The binder covers a surface of BEN domain-containing protein 5 formed by two helical regions and the strand and loop at the start of the chain. The binder is an antibody Fv, and residues are numbered sequentially along each chain.

Target: MDKYILDNGKVHLGSGIWVDEEKWHQLQVTQGDSKYTKNLAVMIWGTDVLKNRSVTGVATKKKKDAVPKPPLSPHKLSIVRECLYDRIAQETVDETEIAQRLSKVNKYICEKIMDINKSCKNEERREAKYNLQ

Starting design: VH: QVQLVQSGAEVKKPGASVKVSCKAFGYTFTRYYIHWVRQAPGQGLEWVGWIHPNNGRTNYAQKFQGRVTMTRDTSISTAYMELSRLRSDDTAVYYCARTLTPYFGANIWGQGTMVTVSS VL: DIQMTQSPSSVSASVGDRVTIACRASESVSSYLNWYQQRPGKAPQLLIYAAKLLRSGVPSRFSGSGSGTDFTLTINSLQPEDFATYYCQQNSNSLSTFGGGTKLEIK

This is the structural model for those sequences.
Amino acid sequence: MDKYILDNGKVHLGSGIWVDEEKWHQLQVTQGDSKYTKNLAVMIWGTDVLKNRSVTGVATKKKKDAVPKPPLSPHKLSIVRECLYDRIAQETVDETEIAQRLSKVNKYICEKIMDINKSCKNEERREAKYNLQ
Amino acid sequence: QVQLVQSGAEVKKPGASVKVSCKAFGYTFTRYYIHWVRQAPGQGLEWVGWIHPNNGRTNYAQKFQGRVTMTRDTSISTAYMELSRLRSDDTAVYYCARTLTPYFGANIWGQGTMVTVSS
Amino acid sequence: DIQMTQSPSSVSASVGDRVTIACRASESVSSYLNWYQQRPGKAPQLLIYAAKLLRSGVPSRFSGSGSGTDFTLTINSLQPEDFATYYCQQNSNSLSTFGGGTKLEIK
């Protein structure tokens, strides 16, 4: 299946992964690797899945006894990396720049997961306060 | 260095054919589509078509269907465009250019090959 | 084939001016729209991809906007090196079409 084909209101990202055409259009005009990667991750997994996962599945050193969250699908991670590669390769042919920019994909997704969890925590506190009234 | 290097200028008579070559350097030839784009003197750019070097699949602009053939030789990282039944309005500079997919912009262009068709 | 109508066909401007070039598609091309700059005697060079995004090394005075059928290229504070011909290109359906070009000349 051709990558980036438009079909029936969807865009193919490779290996059977399809995303909404309107969201894909909005993504294409997004500036910066970080925002692009974070928005793409939300399009592929959704916030509910992301908040319950870790990028690698490795427990943090702060929680020795913590059960690690399940990792994100390596297949879908590779799609995110390939899409970011494709976008960077339109901008530059410098392989050092490409490699450097790609090296940050996991960092960006991790930051997005943390932001989602922070937002959910704040909403829980607000709801708790409201319900006590 | 990533580049595309094209064959030299050609002078042809009406009714003949021309075959222009485009050799790729500094990247994996089979990963990128090769497009052909022409420009008549003093005129704009006109897309001719593309070839995918890995599988040889092609897509041509309707205007050139039946007159153009795009091929490649992966052993020497070279793409070719052959245009048959030449006419004077085929006089143009012919460029090759690469894209990662047909849906992306061309980030590397060859230097162009002047093809002159005159009696 | 999708037709691309580019306007104006030429524009005269002075260094420091703001210039806007329009490109209209005969049907929606989503964000699959590129802008190229071509200097006389040279191959075109990709300037903007995905309607809006600058290639590395392109000055920030260049900007692109639009989606669907209507697109613009804007050059703020025109510089001497910006006098060239500009082309839009759509590639939304595995085919490609260029606009007719806009020649930007020094006034």

Binder residues are marked heavy or light, and all others belong to the target. At the start, CDR-H3 lies across Tyr4, Asp86 and Gln90, CDR-H2 reaches Asp2, and the light chain covers Glu91 and the stretch from Trp24 to Gln31. Each design edits the template, the best sequence so far. All structures and outcomes come from prediction, and none from measurement.

## Design 1

With heavy Asn107→Leu / light Asn93→Val, the modelled interface improves, and the pair enters the template. Heavy Asn107 in CDR-H3 hydrogen-bonds to the Ala89 backbone, whereas leucine rests against Gln90, Glu91 and Thr92. Light position 93 makes no lasting contact in either form. Broader nonpolar packing at the helix end is a plausible cause, although neither edit is tested alone.

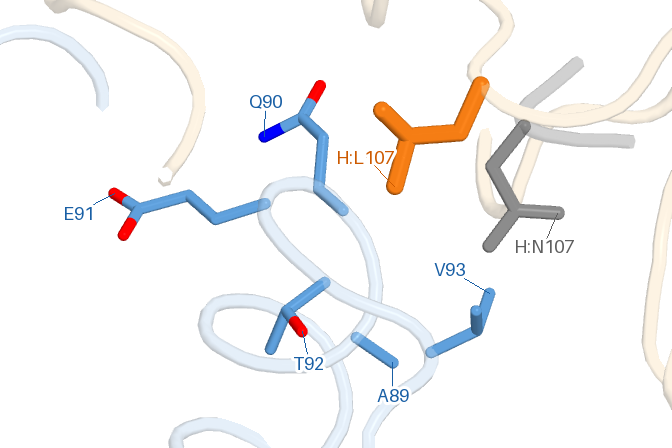
Heavy Asn107→Leu beside Ala89 to Val93, with the old side chain gray, the new one orange and target residues blue. The close-ups each come from a single predicted structure, whose polar contacts are dashed; the text counts only contacts that most of the models share.

## Design 2

Heavy Thr101→Val / heavy Leu107→Val is inferior by the score, so the template stands. Heavy Val101 meets Tyr4 as threonine does, but lacks the hydroxyl. The shorter heavy Val107 keeps Gln90 and gives up Glu91 and Thr92. Hydrogen bonds to the target backbone appear elsewhere, and the contacts do not show which edit is responsible.

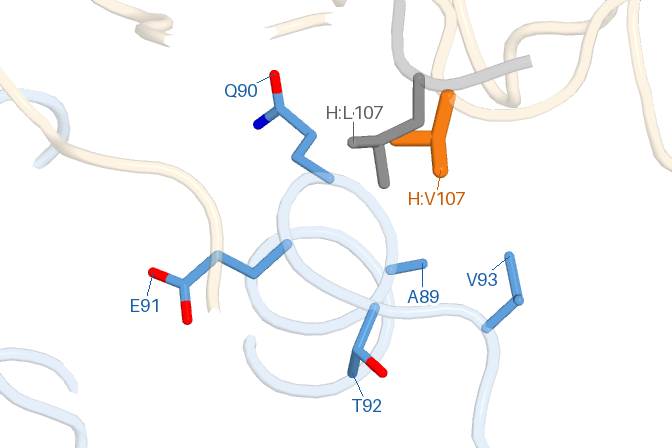
Heavy Leu107→Val near Gln90, Glu91 and Thr92.

## Design 3

Predicted affinity is far lower for heavy Tyr32→Phe / heavy Asn54→Tyr / light Leu53→Asn, and the edits are dropped. In the template, heavy Tyr32 grazes Tyr85 and Ala89, heavy Asn54 hydrogen-bonds to Asp2, and light Leu53 lies against Val29 and Gln31. The variant cannot be placed reliably. Crowding near Asp2 and loss of nonpolar cover for Val29 are both possible causes.

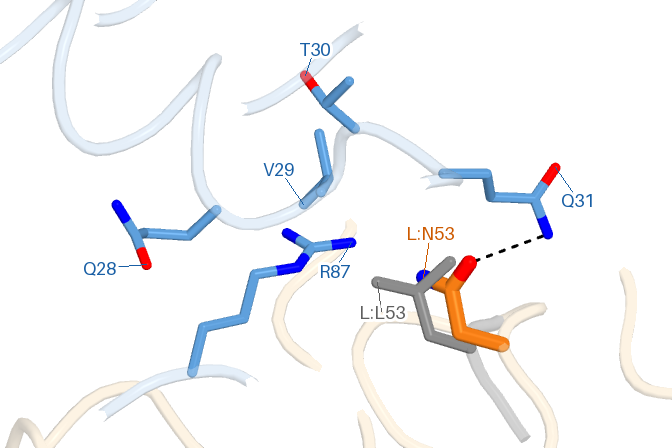
Light Leu53→Asn with Gln28, Val29 and Gln31.

## Design 4

Heavy Phe104→Val / light Tyr49→Leu / light Ala50→Gly makes the modelled interface deteriorate sharply and is discarded. Heavy Phe104 ordinarily contacts Gln28 and Gln90, and light Ala50 touches Val29. The framework residue light Tyr49 lies on Gln90 and Glu91 and hydrogen-bonds to Arg87 and Glu91. No dependable binding geometry emerges, perhaps because both rings around Gln90 and the tyrosine hydroxyl disappear together.

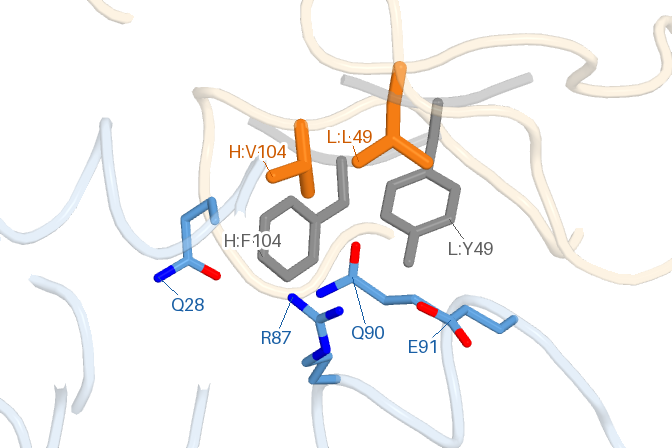
Light Tyr49→Leu / heavy Phe104→Val among Gln28, Arg87, Gln90 and Glu91.

## Design 5

Heavy Asn55→His / heavy Gly105→Asp / light Ser56→Asn is predicted to bind much more weakly and is not kept. In the template, heavy Asn55 hydrogen-bonds to Asp2, heavy Gly105 brushes Gln90, and light Ser56 bonds to Glu97 and the Glu91 backbone. The new contacts are too uncertain to describe. Aspartate may add unwelcome bulk and charge beside a helix bearing acidic residues, but the other edits could also disturb hydrogen bonds.

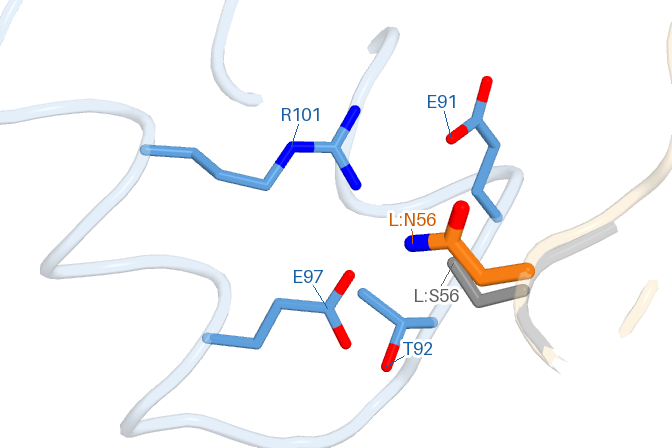
Light Ser56→Asn near Glu91 and Glu97, with the variant superimposed on the template's pose.

## Design 6

Heavy Phe104→Leu / light Ser31→Asp / light Lys52→Gly is far inferior by the score, leaving the template unchanged. Leucine removes the ring that meets Gln28 and Gln90. The light edits make the surface facing the nonpolar Val29 more negative. Either change could be costly, but the model settles on no trustworthy arrangement that would distinguish them.

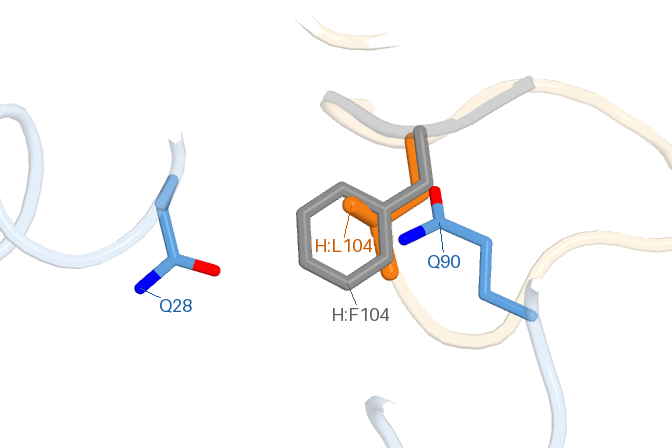
Heavy Phe104→Leu beside Gln28 and Gln90, with the variant overlaid on the template's pose.

## Design 7

Predicted affinity is higher with heavy Leu100→Phe / heavy Thr101→Gly / heavy Ala106→Leu, and all three CDR-H3 edits carry forward. Heavy position 100 keeps Asp86 and exchanges Tyr4 for Ala89. Heavy position 101 loses its Tyr4 contact, while heavy position 106 has no persistent partner before or after. Nearby, heavy Tyr103 gains packing against Trp24. The edits may together reseat the loop so that its aromatic rings fit better.

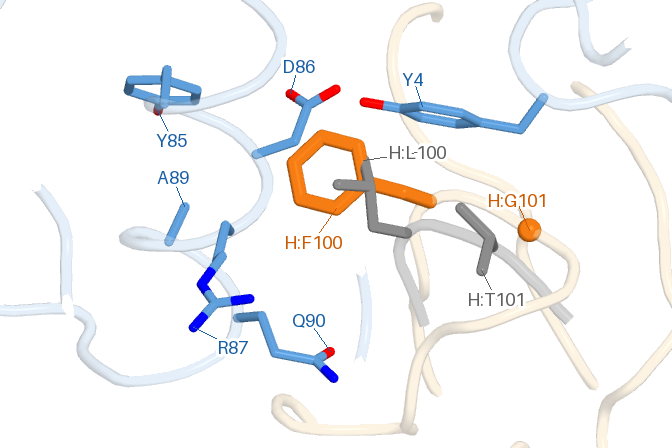
Heavy Leu100→Phe / heavy Thr101→Gly with Tyr4, Asp86 and Ala89.

## Design 8

Heavy His52→Tyr / heavy Arg57→Asn leaves predicted affinity about level, and the template is retained. Both CDR-H2 positions face Asp2. Tyrosine touches it as histidine does, and asparagine replaces a salt bridge with a hydrogen bond and packing. Elsewhere, a bond to the Lys3 backbone forms while bonds to Gln90 and His25 are lost. The salt bridge to Asp2 appears dispensable here.

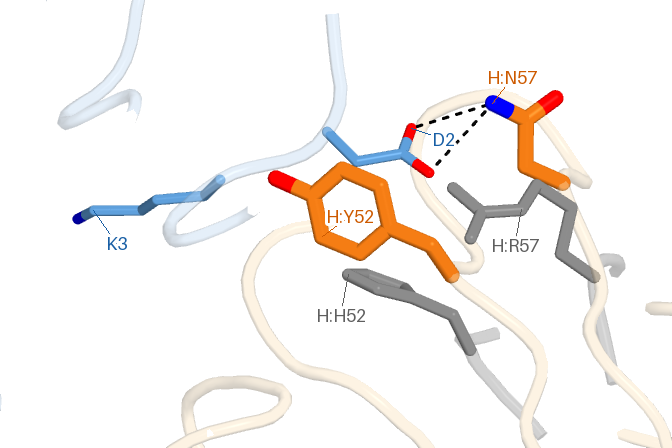
Heavy Arg57→Asn / heavy His52→Tyr next to Asp2 and Lys3.

## Design 9

The modelled interface deteriorates with heavy Phe100→Gly / light Leu53→Asn, which is set aside. Glycine gives up the ring's contacts with Asp86 and Ala89 and only skims Tyr4. Light Asn53 bonds to the Gln28 backbone instead of covering Val29 and Gln31. The lost packing probably outweighs the new contacts, though the share of each edit is unknown.

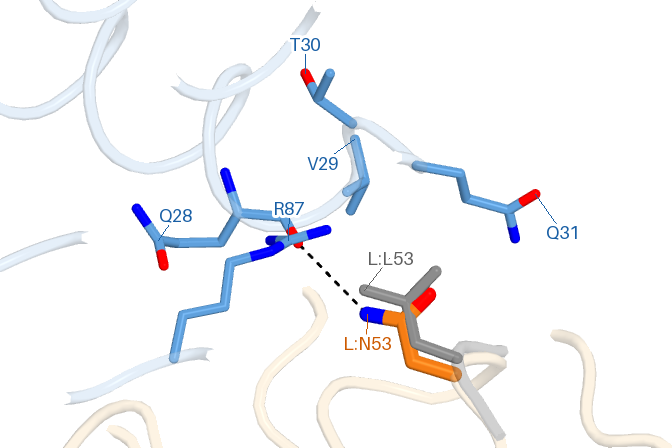
Light Leu53→Asn alongside Gln28 to Gln31.

## Design 10

For heavy Tyr103→Phe / heavy Phe104→Leu / light Leu53→Phe, predicted affinity is much lower, and none of the edits is adopted. In the template, heavy Tyr103 meets Tyr4 and Trp24, heavy Phe104 spans Tyr4, Asp86 and Gln90, and light Leu53 covers Val29 and Gln31. The variant has no reliable placement. That also holds for the earlier replacements of heavy Phe104, suggesting that its ring matters, although other edits always accompany its loss.

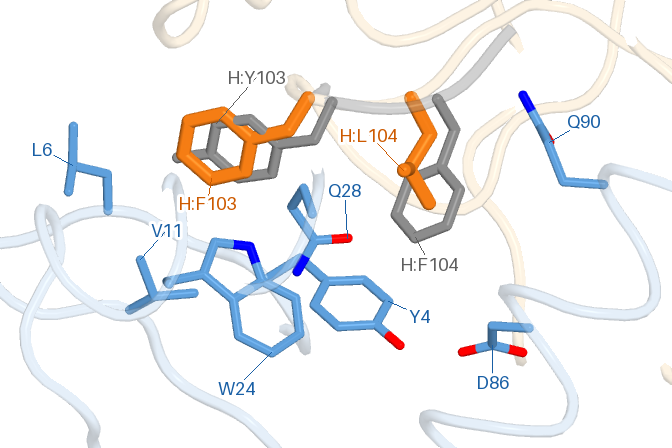
Heavy Tyr103→Phe / heavy Phe104→Leu among Tyr4, Trp24, Asp86 and Gln90.

## Design 11

Heavy Phe100→His / light Tyr32→Asn / light Arg55→Lys is predicted to bind more weakly, so the template holds. Histidine preserves the contacts with Asp86 and Ala89. Light Asn32 loses the tyrosine's hydrogen bond to His25 and its packing against His25 and Gln28. Light Lys55 only grazes Gln90 and Glu91, where arginine rests on Glu91. The shorter light side chains may simply lack the reach.

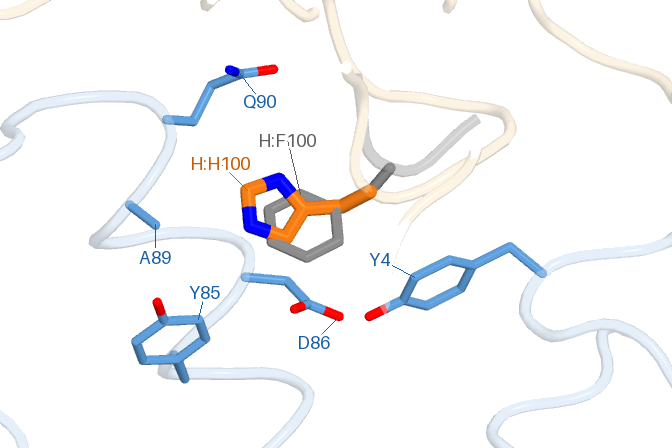
Heavy Phe100→His facing Asp86 and Ala89.

## Design 12

By the score, heavy Tyr103→Val / light Ser30→Gly is inferior and is not carried forward. Heavy Tyr103 lies against Tyr4 and Trp24, whereas valine scarcely reaches Trp24. Light position 30 stays at the fringe of His25, and light Tyr32 loses Gln28. The likelier cause is that a small branched side chain cannot fill this aromatic patch.

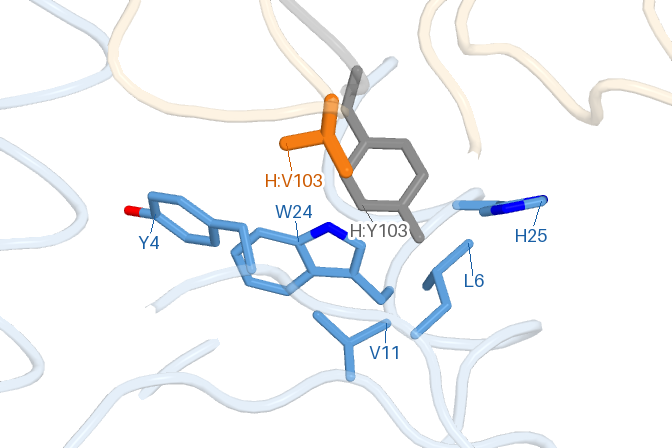
Heavy Tyr103→Val with Tyr4, Val11, Trp24 and His25.

## Design 13

Heavy Arg57→Asn / heavy Leu107→Val is superior by the score and becomes the template. Heavy Asn57 trades the Asp2 salt bridge for a marginal contact. Heavy Leu107 touches only Gln90 by this stage, and valine does the same, while light Arg55 gains a bond to the Gln90 backbone. These contacts explain the gain only in part. The same edits appear in designs 8 and 2 without an improvement, so their effect seems to depend on the surrounding sequence.

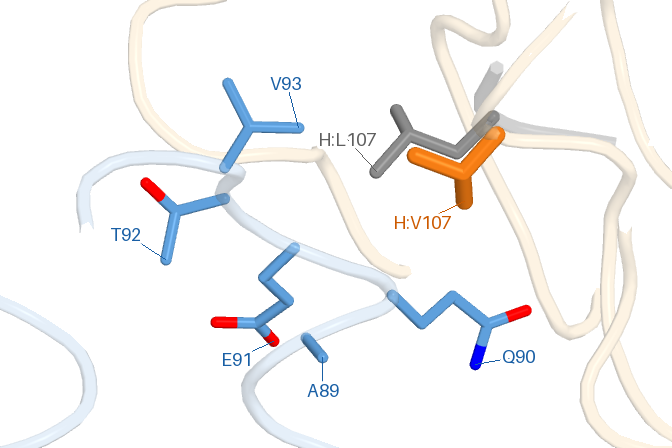
Heavy Leu107→Val beside Ala89, Gln90 and Glu91.

## Design 14

With heavy Phe100→Arg / light Ser30→Gly, the Fv is predicted to bind more tightly, and both edits are kept. Heavy Phe100 lies on Asp86, Ala89 and Gln90, whereas arginine extends along Lys3, Tyr4 and Asp86 and forms a salt bridge with Asp86. It also approaches the like charge of Lys3, while heavy Arg31 ceases to do so. Light Gly30 loses a faint His25 contact. Charge pairing combined with packing plausibly explains the gain, but the edits are not separated.

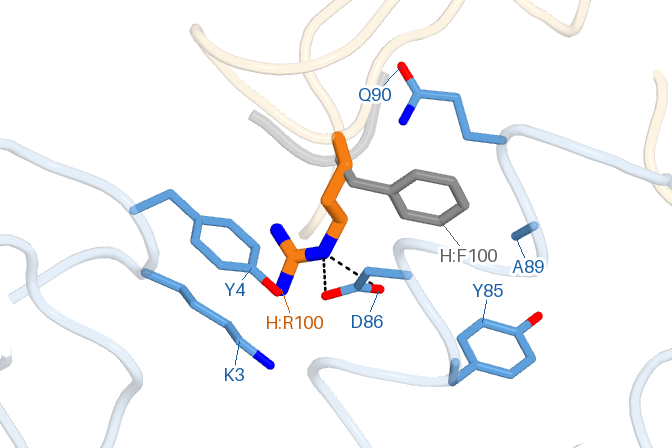
Heavy Phe100→Arg near Lys3, Tyr4 and Asp86.

## Design 15

Predicted affinity is lower for heavy Asn55→Arg / heavy Arg100→Gln, and the template remains. Heavy Arg55 turns a slight contact with Asp2 into a salt bridge. Heavy Gln100 still touches Asp86 and bonds to its backbone, but loses the salt bridge and the packing against Lys3 and Tyr4. A charge pair at Asp2 apparently does not compensate.

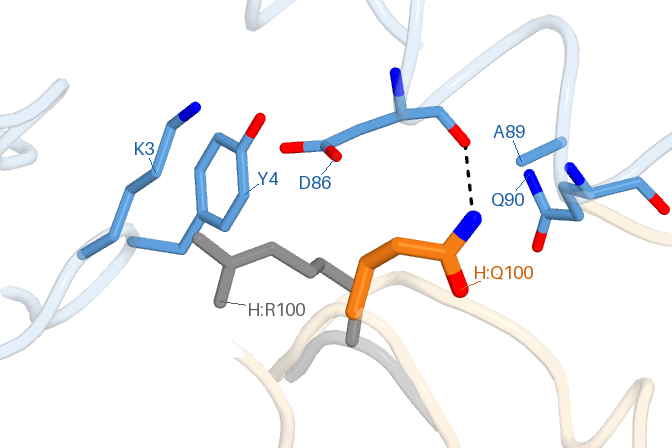
Heavy Arg100→Gln with Lys3, Tyr4 and Asp86.

## What the predictions favor

Design 14 is the best overall. It is far superior to the start by the score, and its interface is predicted with confidence.

Final design: VH: QVQLVQSGAEVKKPGASVKVSCKAFGYTFTRYYIHWVRQAPGQGLEWVGWIHPNNGNTNYAQKFQGRVTMTRDTSISTAYMELSRLRSDDTAVYYCARTRGPYFGLVIWGQGTMVTVSS VL: DIQMTQSPSSVSASVGDRVTIACRASESVGSYLNWYQQRPGKAPQLLIYAAKLLRSGVPSRFSGSGSGTDFTLTINSLQPEDFATYYCQQNSVSLSTFGGGTKLEIK

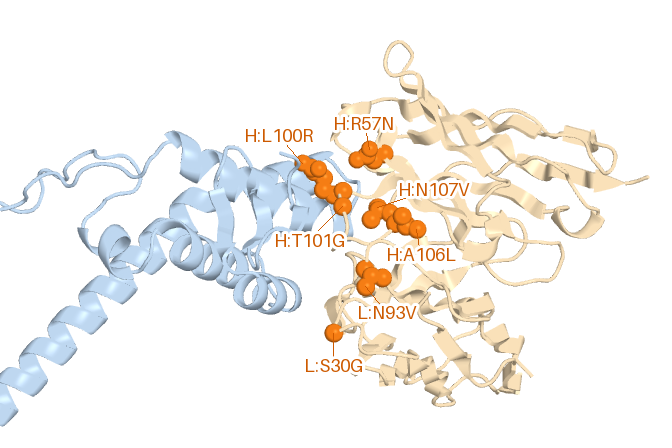
The final complex, with the target pale blue, the binder pale orange and side chains that differ from the start as orange spheres.

The predictions favor a CDR-H3 that combines a long positive side chain with aromatic rings. Heavy Arg100 pairs with Asp86, heavy Tyr103 covers Tyr4, Val11, Trp24 and His25, and heavy Phe104 bridges Tyr4, Asp86 and Gln90. Gln90 also takes a backbone hydrogen bond from heavy Gly105 and packing from an aliphatic residue at heavy position 107.

On the light chain, the favored designs keep tyrosines that both pack and hydrogen-bond: light Tyr32 at His25 and light Tyr49 at Glu91. Nonpolar light Leu53 covers Val29, while light Arg55 and light Ser56 bond to the backbone at the helix end. Around Asp2, the polar residues heavy His52 and heavy Asn54 appear sufficient without a salt bridge.

Since every design combines edits, these assignments remain inferences. The predictions argue against shrinking the interface aromatics, removing the side chain at heavy position 100, making light position 53 polar, or adding acidic residues beside Gln90 or Val29.